Engineer: The target is dodecin from Natrialbaceae, and the binder is a helical minibinder of 88 residues.

Target sequence: MTAVKVIRVMGTSEESWEDAAREAFLEASQTVDDISGINVERWTADVEDDEIVQYKATTEIAFPVEY

Starting binder sequence: SKEEKAVEKMKKIAQKLINKAKGTSSLAIVRMYRRAIASKVLDAIANAPSKKQGKMYIKLFVESRKEIDKIIKKARKKEKAAKKKKNQ

This is the structural model for those sequences.
Amino acid sequence: MTAVKVIRVMGTSEESWEDAAREAFLEASQTVDDISGINVERWTADVEDDEIVQYKATTEIAFPVEY
Amino acid sequence: SKEEKAVEKMKKIAQKLINKAKGTSSLAIVRMYRRAIASKVLDAIANAPSKKQGKMYIKLFVESRKEIDKIIKKARKKEKAAKKKKNQ
């Protein structure tokens, strides 16, 4: 089997984009086994009063398809 | 089971730190507790003796993060409101 399935998961963090990406991965890990890769597609942040108040990482999470 | 007891012990540790975070309005102190919880649970994930126990720790990480982030949001709102009063 050579197919890989990709799902999109957005993670959020108060502290950093790295932490946000980790949260997306760990959230996906609750239901998906054998994740083989993660690609951070987009890094964004919510800003209020000249402060970043939330980091957001939109990730693509890859895992193999078995039959 | 042994796996459930180990995870429950970690869950109690995380809940104790969350409860301490609820007792303060200092954003800096709540962030300290957030980092402490993350450090402990991520270490447990890394050293889990089985995939089953590791998944239980992952669930704990996600759930505790959601709870502590609510506390951070509340503390941030209080800090923002206080800053506005000083600037008037």
């Amino acid at each position: 089997m050579t197919a890989v399935k990709v799902i999109r998961v957005m993670g959020t963090s108060e502290e950093s984009w790295e932490d946000a990406a980790r949260e997306a991965f760990l959230e996906a890990s609750q239901t998906v086994d054998d994740i083989s890769g993660i690609n951070v597609e987009r890094w964004t942040a919510d800003v209020e009063d000249d402060e970043i108040v939330q980091y957001k990482a939109t990730t693509e999470i890859a895992f193999p398809v078995e039959y | 089971s042994k796996e459930e007891k180990a995870v429950e012990k970690m869950k109690k540790i995380a809940q104790k730190l969350i409860n301490k975070a609820k007792g303060t309005s200092s954003l800096a102190i709540v962030r300290m507790y957030r980092r402490a919880i993350a450090s402990k649970v991520l270490d447990a994930i890394a050293n889990a003796p089985s995939k089953k126990q590791g998944k239980m720790y992952i669930k704990l990480f996600v759930e505790s993060r959601k709870e502590i982030d609510k506390i951070i949001k509340k503390a941030r709102k209080k800090e923002k409101a206080a800053k506005k009063k000083k600037n008037q």

What is the site like?

Analyst: It is largely acidic. A target helix presents Asp19, Glu23, Leu26 and Gln30, while nearby strands and loops contribute Thr12 through Glu15, Asp33, Glu48 and Asp49. All structures and outcomes here are computed, and none is measured.

Engineer: Each trial mutates the parent sequence, meaning the best binder so far. What comes of leucine in place of Val62, on helix 3?

Analyst: Predicted binding is improved, and Leu62 is kept. Like valine, it rests against the target's Leu26, Glu27 and Gln30, so the longer side chain may simply fill that space better. Binder Ile58 also shifts from target Ser29 to Gln30.

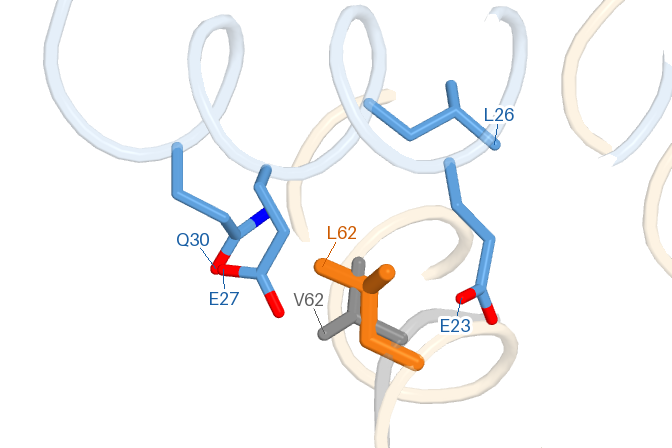
Leucine in place of Val62 near target Leu26, Glu27 and Gln30, with the old side chain gray, the new one orange and target residues blue. In every panel, a dashed line is a polar contact in that particular model; some don't hold up in repeat predictions, and the text doesn't count them.

Engineer: What about glutamine in place of Arg31 and tyrosine in place of Phe61?

Analyst: The pair is predicted to be deleterious and is set aside. On helix 2, Arg31 forms a salt bridge with target Glu14, whereas glutamine finds no lasting partner. Either ring at position 61 lies against target Leu26. The lost charge pairing may outweigh a new hydrogen bond from binder Arg65 to the target's Thr12 backbone.

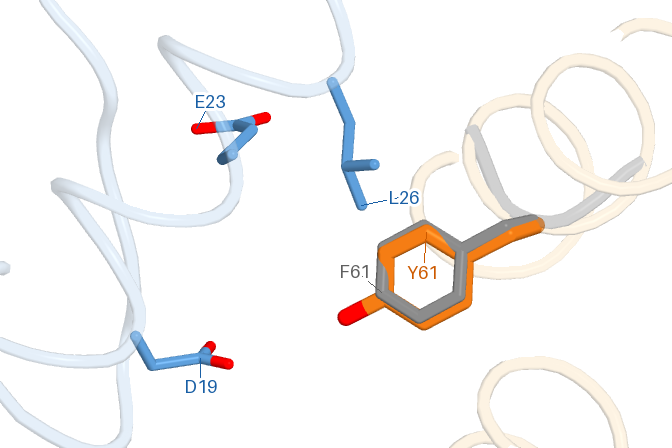
Tyrosine in place of Phe61, with target Asp19, Glu23 and Leu26.

Engineer: And lysine in place of Arg76, on helix 3?

Analyst: Predicted affinity falls, so arginine stays. It pairs with target Glu14 and leans on Val53, while the lysine variant cannot be placed reliably. Arginine's reach and broad charged tip may matter beyond the charge itself.

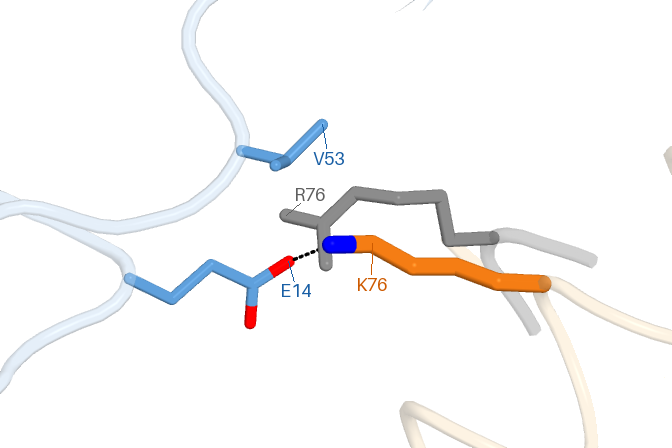
Lysine in place of Arg76, with target Glu14 and Val53.

Engineer: How about asparagine in place of Ile58, valine in place of Lys59 and leucine in place of Ile72?

Analyst: That variant is predicted to bind far worse and is dropped. In the parent sequence, Ile58 covers target Leu26 and Gln30, Lys59 grazes Gln30, and Ile72 meets target Glu14. The new arrangement is uncertain. Polar asparagine may suit the leucine surface poorly, but its effect is not isolated.

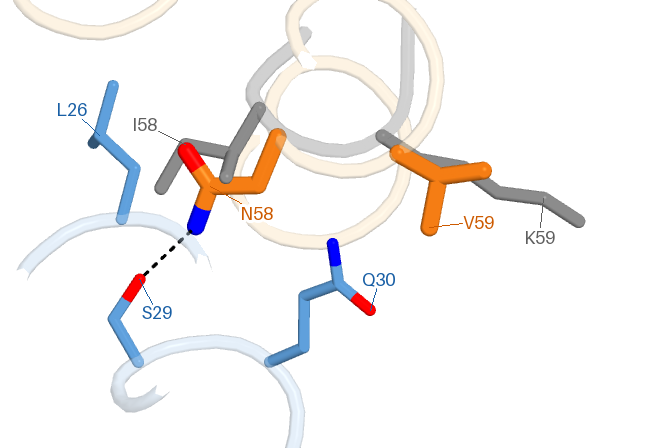
Asparagine in place of Ile58 and valine in place of Lys59, with target Leu26, Ser29 and Gln30.

Engineer: What does arginine in place of Lys9 do, on helix 1?

Analyst: It is predicted to be neutral and is not kept. Neither side chain holds on to the target, and a new backbone hydrogen bond from binder Lys55 to target Gln30 brings no evident gain.

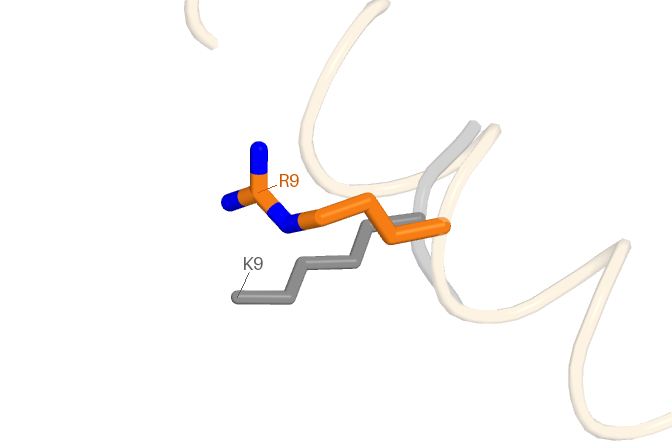
Arginine in place of Lys9, with no target residue close enough to draw.

Engineer: And asparagine in place of Arg65, on helix 3?

Analyst: Predicted binding is greatly reduced, so Arg65 remains. It makes a salt bridge with target Asp19, and the variant has no dependable pose. A short, neutral amide probably cannot replace a long cation reaching toward this acidic patch.

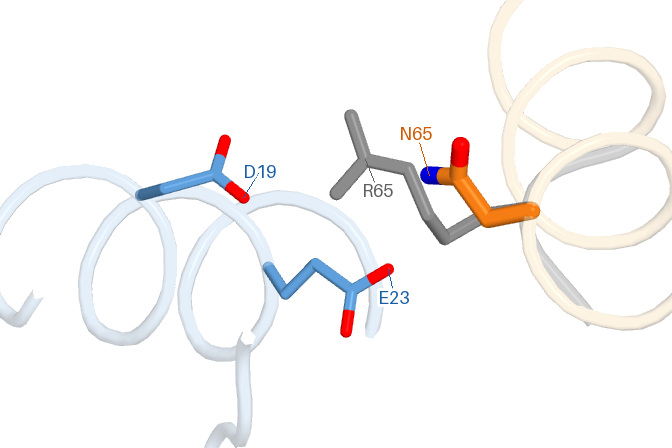
Asparagine in place of Arg65, overlaid on the parent's pose, with target Asp19 and Glu23.

Engineer: Take isoleucine in place of Leu42, tyrosine in place of Lys55, methionine in place of Ile58 and isoleucine in place of Lys80. What happens?

Analyst: Predicted affinity falls steeply, and none is kept. In the parent sequence, Leu42 rests on target Arg22 and Ile58 on target Leu26 and Gln30. Lys55 pairs with target Asp33, and Lys80 with target Glu48 and Asp49. The variant's contacts are unresolved, so lost charge and altered packing are both plausible causes.

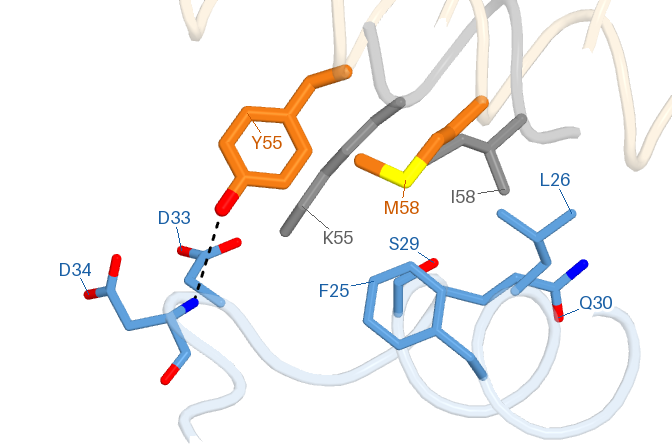
Methionine in place of Ile58 and tyrosine in place of Lys55, with target Leu26, Gln30 and Asp33.

Engineer: What about glutamine in place of Arg31, glycine in place of Arg34, tyrosine in place of Phe61 and lysine in place of Asp69?

Analyst: The set is predicted to be beneficial, and all four enter the parent sequence. Asp69 has no stable partner, but Lys69 hydrogen-bonds to target Thr12, including its backbone, and forms a salt bridge with Glu23. Binder Arg65 gains contacts with those same residues. Salt bridges are lost from Arg31 to target Glu14, from Arg34 to target Glu15 and Asp19, and from binder Lys51 to target Asp34.

Since the mutations at 31 and 61 are unfavorable as a pair, the rescue presumably comes from the other two. Replacing an acid with a base near the target's Glu23 is an appealing explanation, though Gly34 may contribute.

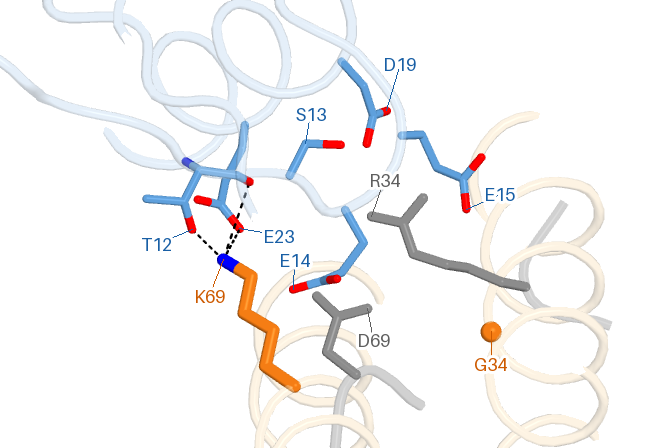
Glycine in place of Arg34 and lysine in place of Asp69, with target Thr12, Glu15, Asp19 and Glu23.

Engineer: How does the binder fare with threonine in place of Ile58, tyrosine in place of Leu62, phenylalanine in place of Lys69 and valine in place of Lys83?

Analyst: It is predicted to bind much worse, so the parent sequence stands. No trustworthy pose emerges. Phenylalanine cannot supply lysine's polar bonds to target Thr12 and Glu23, and the mutations at 58 and 62 may upset packing around target Leu26. Lys83 only brushes target Asp49 beforehand.

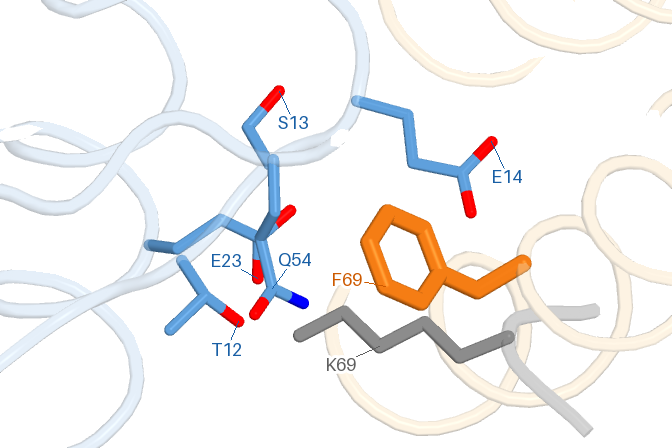
Phenylalanine in place of Lys69, with target Thr12, Glu14 and Glu23.

Engineer: And tyrosine in place of Ile45, serine in place of Lys59, methionine in place of Tyr61 and lysine in place of Arg65?

Analyst: This trial is predicted to be strongly deleterious and is discarded. Arg65 links the target's Thr12 backbone, Asp19 and Glu23, and Tyr61 covers target Leu26, while Ile45 and Lys59 make little or no contact. Lysine may be unable to span arginine's partners, but the variant's placement is unclear and any of the mutations could contribute.

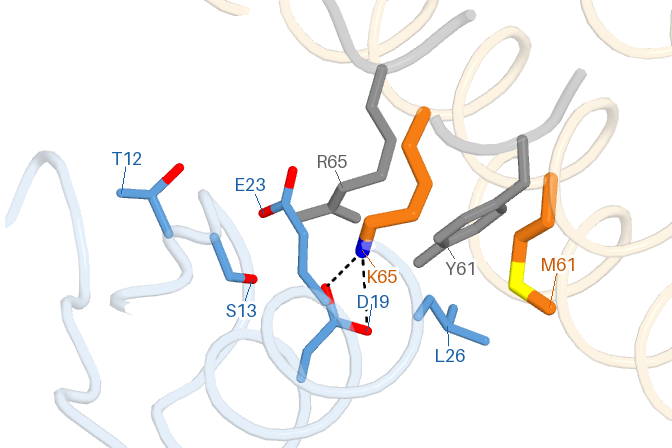
Lysine in place of Arg65 and methionine in place of Tyr61, with target Thr12, Asp19, Glu23 and Leu26.

Engineer: What does proline in place of Ile45 do, on helix 2?

Analyst: Predicted binding is reduced, and isoleucine stays. Neither residue steadily touches the target, but binder Leu42 loses its contact with target Arg22. Proline lacks the backbone hydrogen that helices use for bonding, so it may distort this stretch.

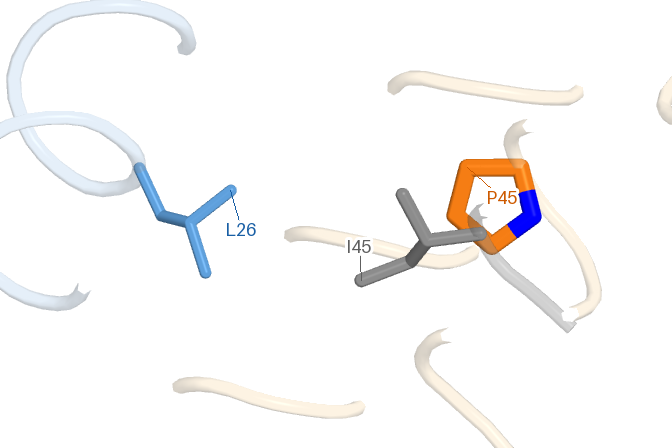
Proline in place of Ile45, with target Leu26.

Engineer: What about histidine in place of Arg65, phenylalanine in place of Lys69 and arginine in place of Lys83?

Analyst: Predicted affinity falls sharply, and nothing carries forward. The new side chains cannot be located with confidence. Arg65 and Lys69 both engage target Thr12 and Glu23, so replacing them with largely uncharged rings probably matters more than altering Lys83's faint contact with target Asp49.

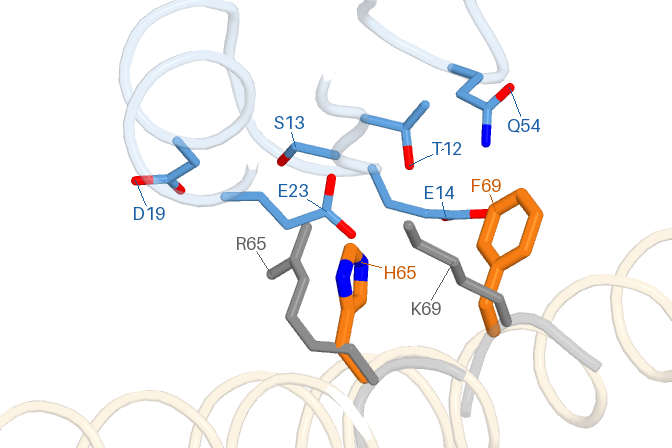
Histidine in place of Arg65 and phenylalanine in place of Lys69, with target Thr12, Asp19 and Glu23.

Engineer: And threonine in place of Ile29, leucine in place of Val41 and alanine in place of Lys85?

Analyst: This variant is predicted to bind better and becomes the parent sequence. Positions 29 and 41 lie on helix 2 and position 85 on helix 3, all without lasting target contact before or after. The contacts do not explain the gain.

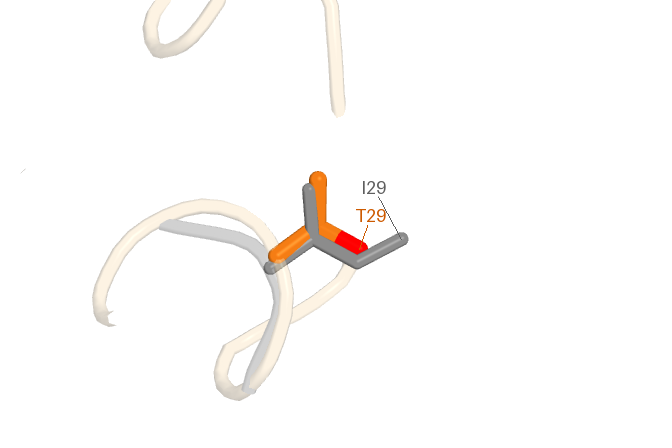
Threonine in place of Ile29, with no target residue in drawing range.

Engineer: What follows from glutamine in place of Leu27 and arginine in place of Met32, both on helix 2?

Analyst: Predicted affinity rises, and both are kept. Neither position engages the target directly, before or after, but neighboring Gln31 gains hydrogen bonds to the target's Glu14 backbone and Glu15. Meanwhile binder Leu62 loses target Leu26, and binder Arg76 its salt bridge to Glu14. A subtle repositioning or the added positive charge may be responsible.

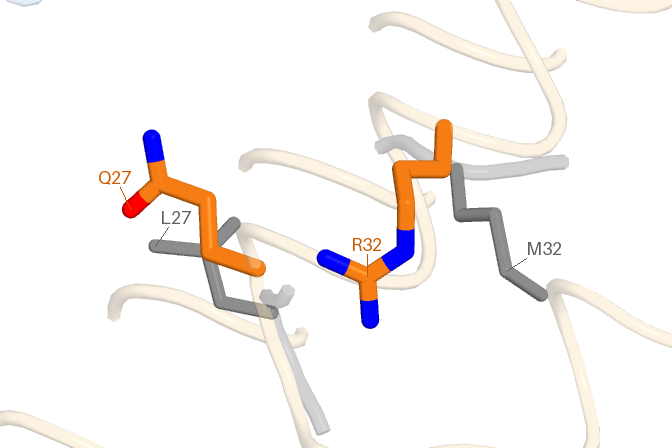
Glutamine in place of Leu27 and arginine in place of Met32, with no target residue near enough to show.

Engineer: How about lysine in place of Gln31, isoleucine in place of Leu41, phenylalanine in place of Tyr57 and phenylalanine in place of Lys69?

Analyst: The combination is predicted to be deleterious and is dropped. Lys31 merely skims target Glu14 and Glu15, where glutamine makes hydrogen bonds. Phe69 lies against target Glu14 and Gln54, giving up lysine's bonds to Thr12 and Glu23. Positions 41 and 57 stay off the interface, so the lost polar bonds are the likelier cause.

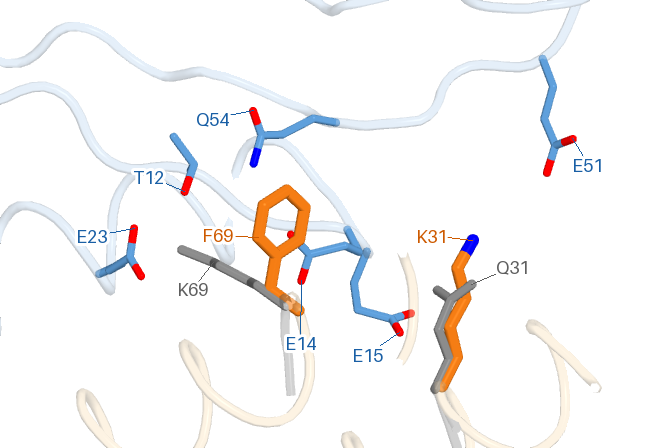
Phenylalanine in place of Lys69 and lysine in place of Gln31, with target Thr12, Glu14, Glu15, Glu23 and Gln54.

Engineer: And glutamine in place of Lys59?

Analyst: Predicted binding is unchanged, so lysine stays. Both residues only graze target Gln30, and binder Leu62 loses its contact there at no apparent cost.

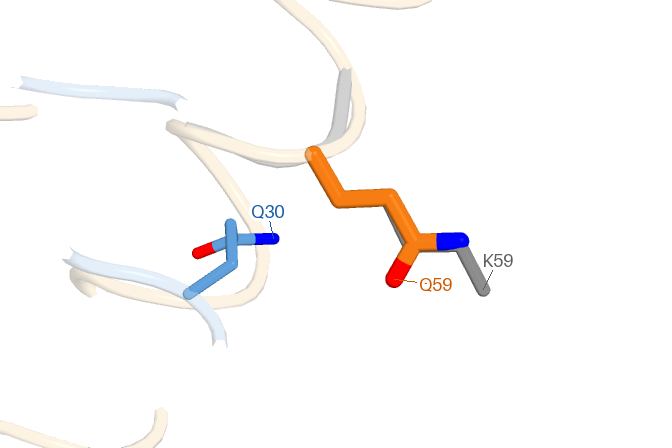
Glutamine in place of Lys59, with target Gln30.

Engineer: What about glycine in place of Ala44, aspartate in place of Glu63 and arginine in place of Lys73?

Analyst: Together they are predicted to be neutral and are not adopted. None of these positions has a steady target partner in either version, although binder Leu62 regains target Leu26.

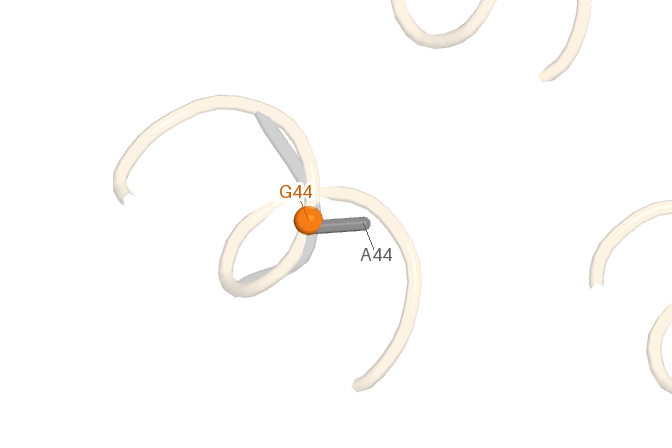
Glycine in place of Ala44, with no target residue close enough to appear.

Engineer: What happens with serine in place of Arg65, histidine in place of Ile72 and glutamine in place of Lys80?

Analyst: Predicted binding is greatly reduced, and the parent sequence stands. Ser65 hardly reaches target Glu23, losing arginine's network, and Gln80 lacks lysine's salt bridge to target Asp49. Binder Gln31 also loses its hydrogen bonds. His72 keeps the packing on target Glu14 and adds a hydrogen bond, apparently too little to compensate.

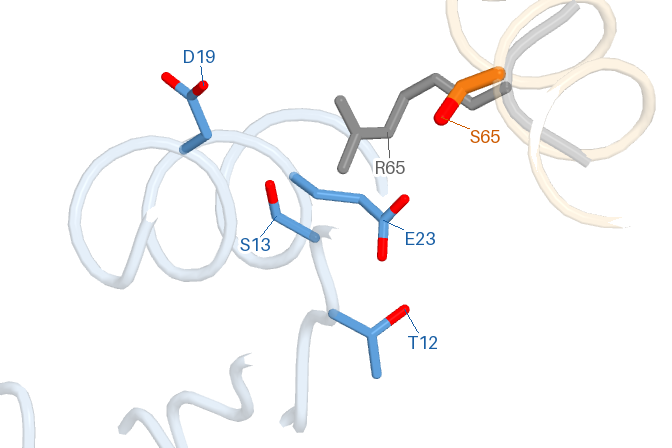
Serine in place of Arg65, with target Thr12, Asp19 and Glu23.

Engineer: And arginine in place of Lys73 with alanine in place of Lys78?

Analyst: Predicted affinity is essentially unchanged, and neither is kept. That fits two helix 3 positions where neither old nor new residues hold the target.

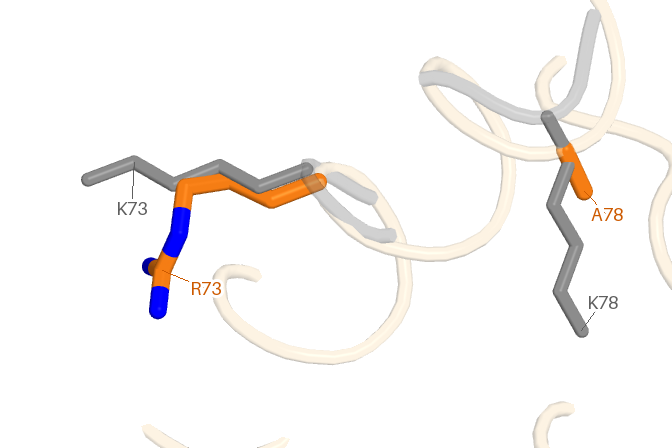
Arginine in place of Lys73 and alanine in place of Lys78, with no target residue near enough to draw.

Engineer: Which design is best overall?

Analyst: It is the parent sequence as it now stands, which is predicted to bind far better than the start and has a confidently modelled interface. It carries Gln27, Thr29, Gln31, Arg32, Gly34, Leu41, Tyr61, Leu62, Lys69 and Ala85.

Final sequence: SKEEKAVEKMKKIAQKLINKAKGTSSQATVQRYGRAIASKLLDAIANAPSKKQGKMYIKLYLESRKEIKKIIKKARKKEKAAKKAKNQ

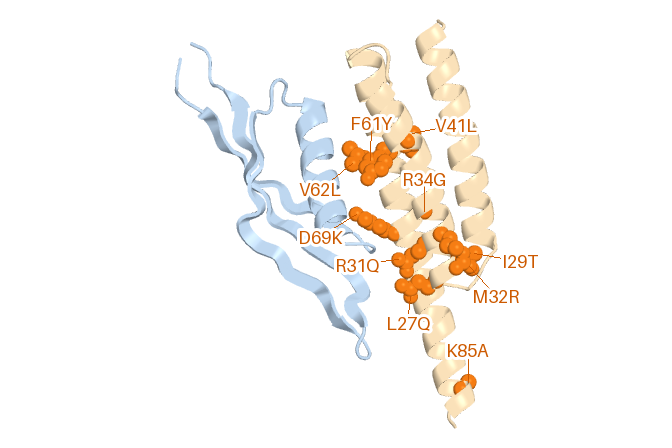
The final complex, with the target pale blue, the binder pale orange and side chains that differ from the start as orange spheres.

Engineer: So what does this target want from a binder?

Analyst: The predictions favor long, positive side chains along helix 3. Arg65 and Lys69 converge on target Thr12 and Glu23, with Arg65 also reaching Asp19. Arg76 meets the target's Glu48, Asp49 and Glu51, while Lys55 and Lys80 pair with target Asp33 and Asp49 respectively. Single mutations support arginine at 65 and 76, whereas the evidence for the lysines comes from combined trials.

They also favor nonpolar packing against the target helix, from binder Leu42, Ile58, a ring at 61, and leucine over valine at 62. On helix 2, Gln31 and Arg35 offer polar partners to the target's Glu14 and Glu15 loop.

The predictions argue against shortening or neutralizing Arg65, treating lysine as equivalent to Arg76, or putting proline within helix 2. Every combination with phenylalanine at 69 or a replacement for Ile58 also fares worse. Positive charge appears most useful where the side chain has the reach and shape to meet the target's acids.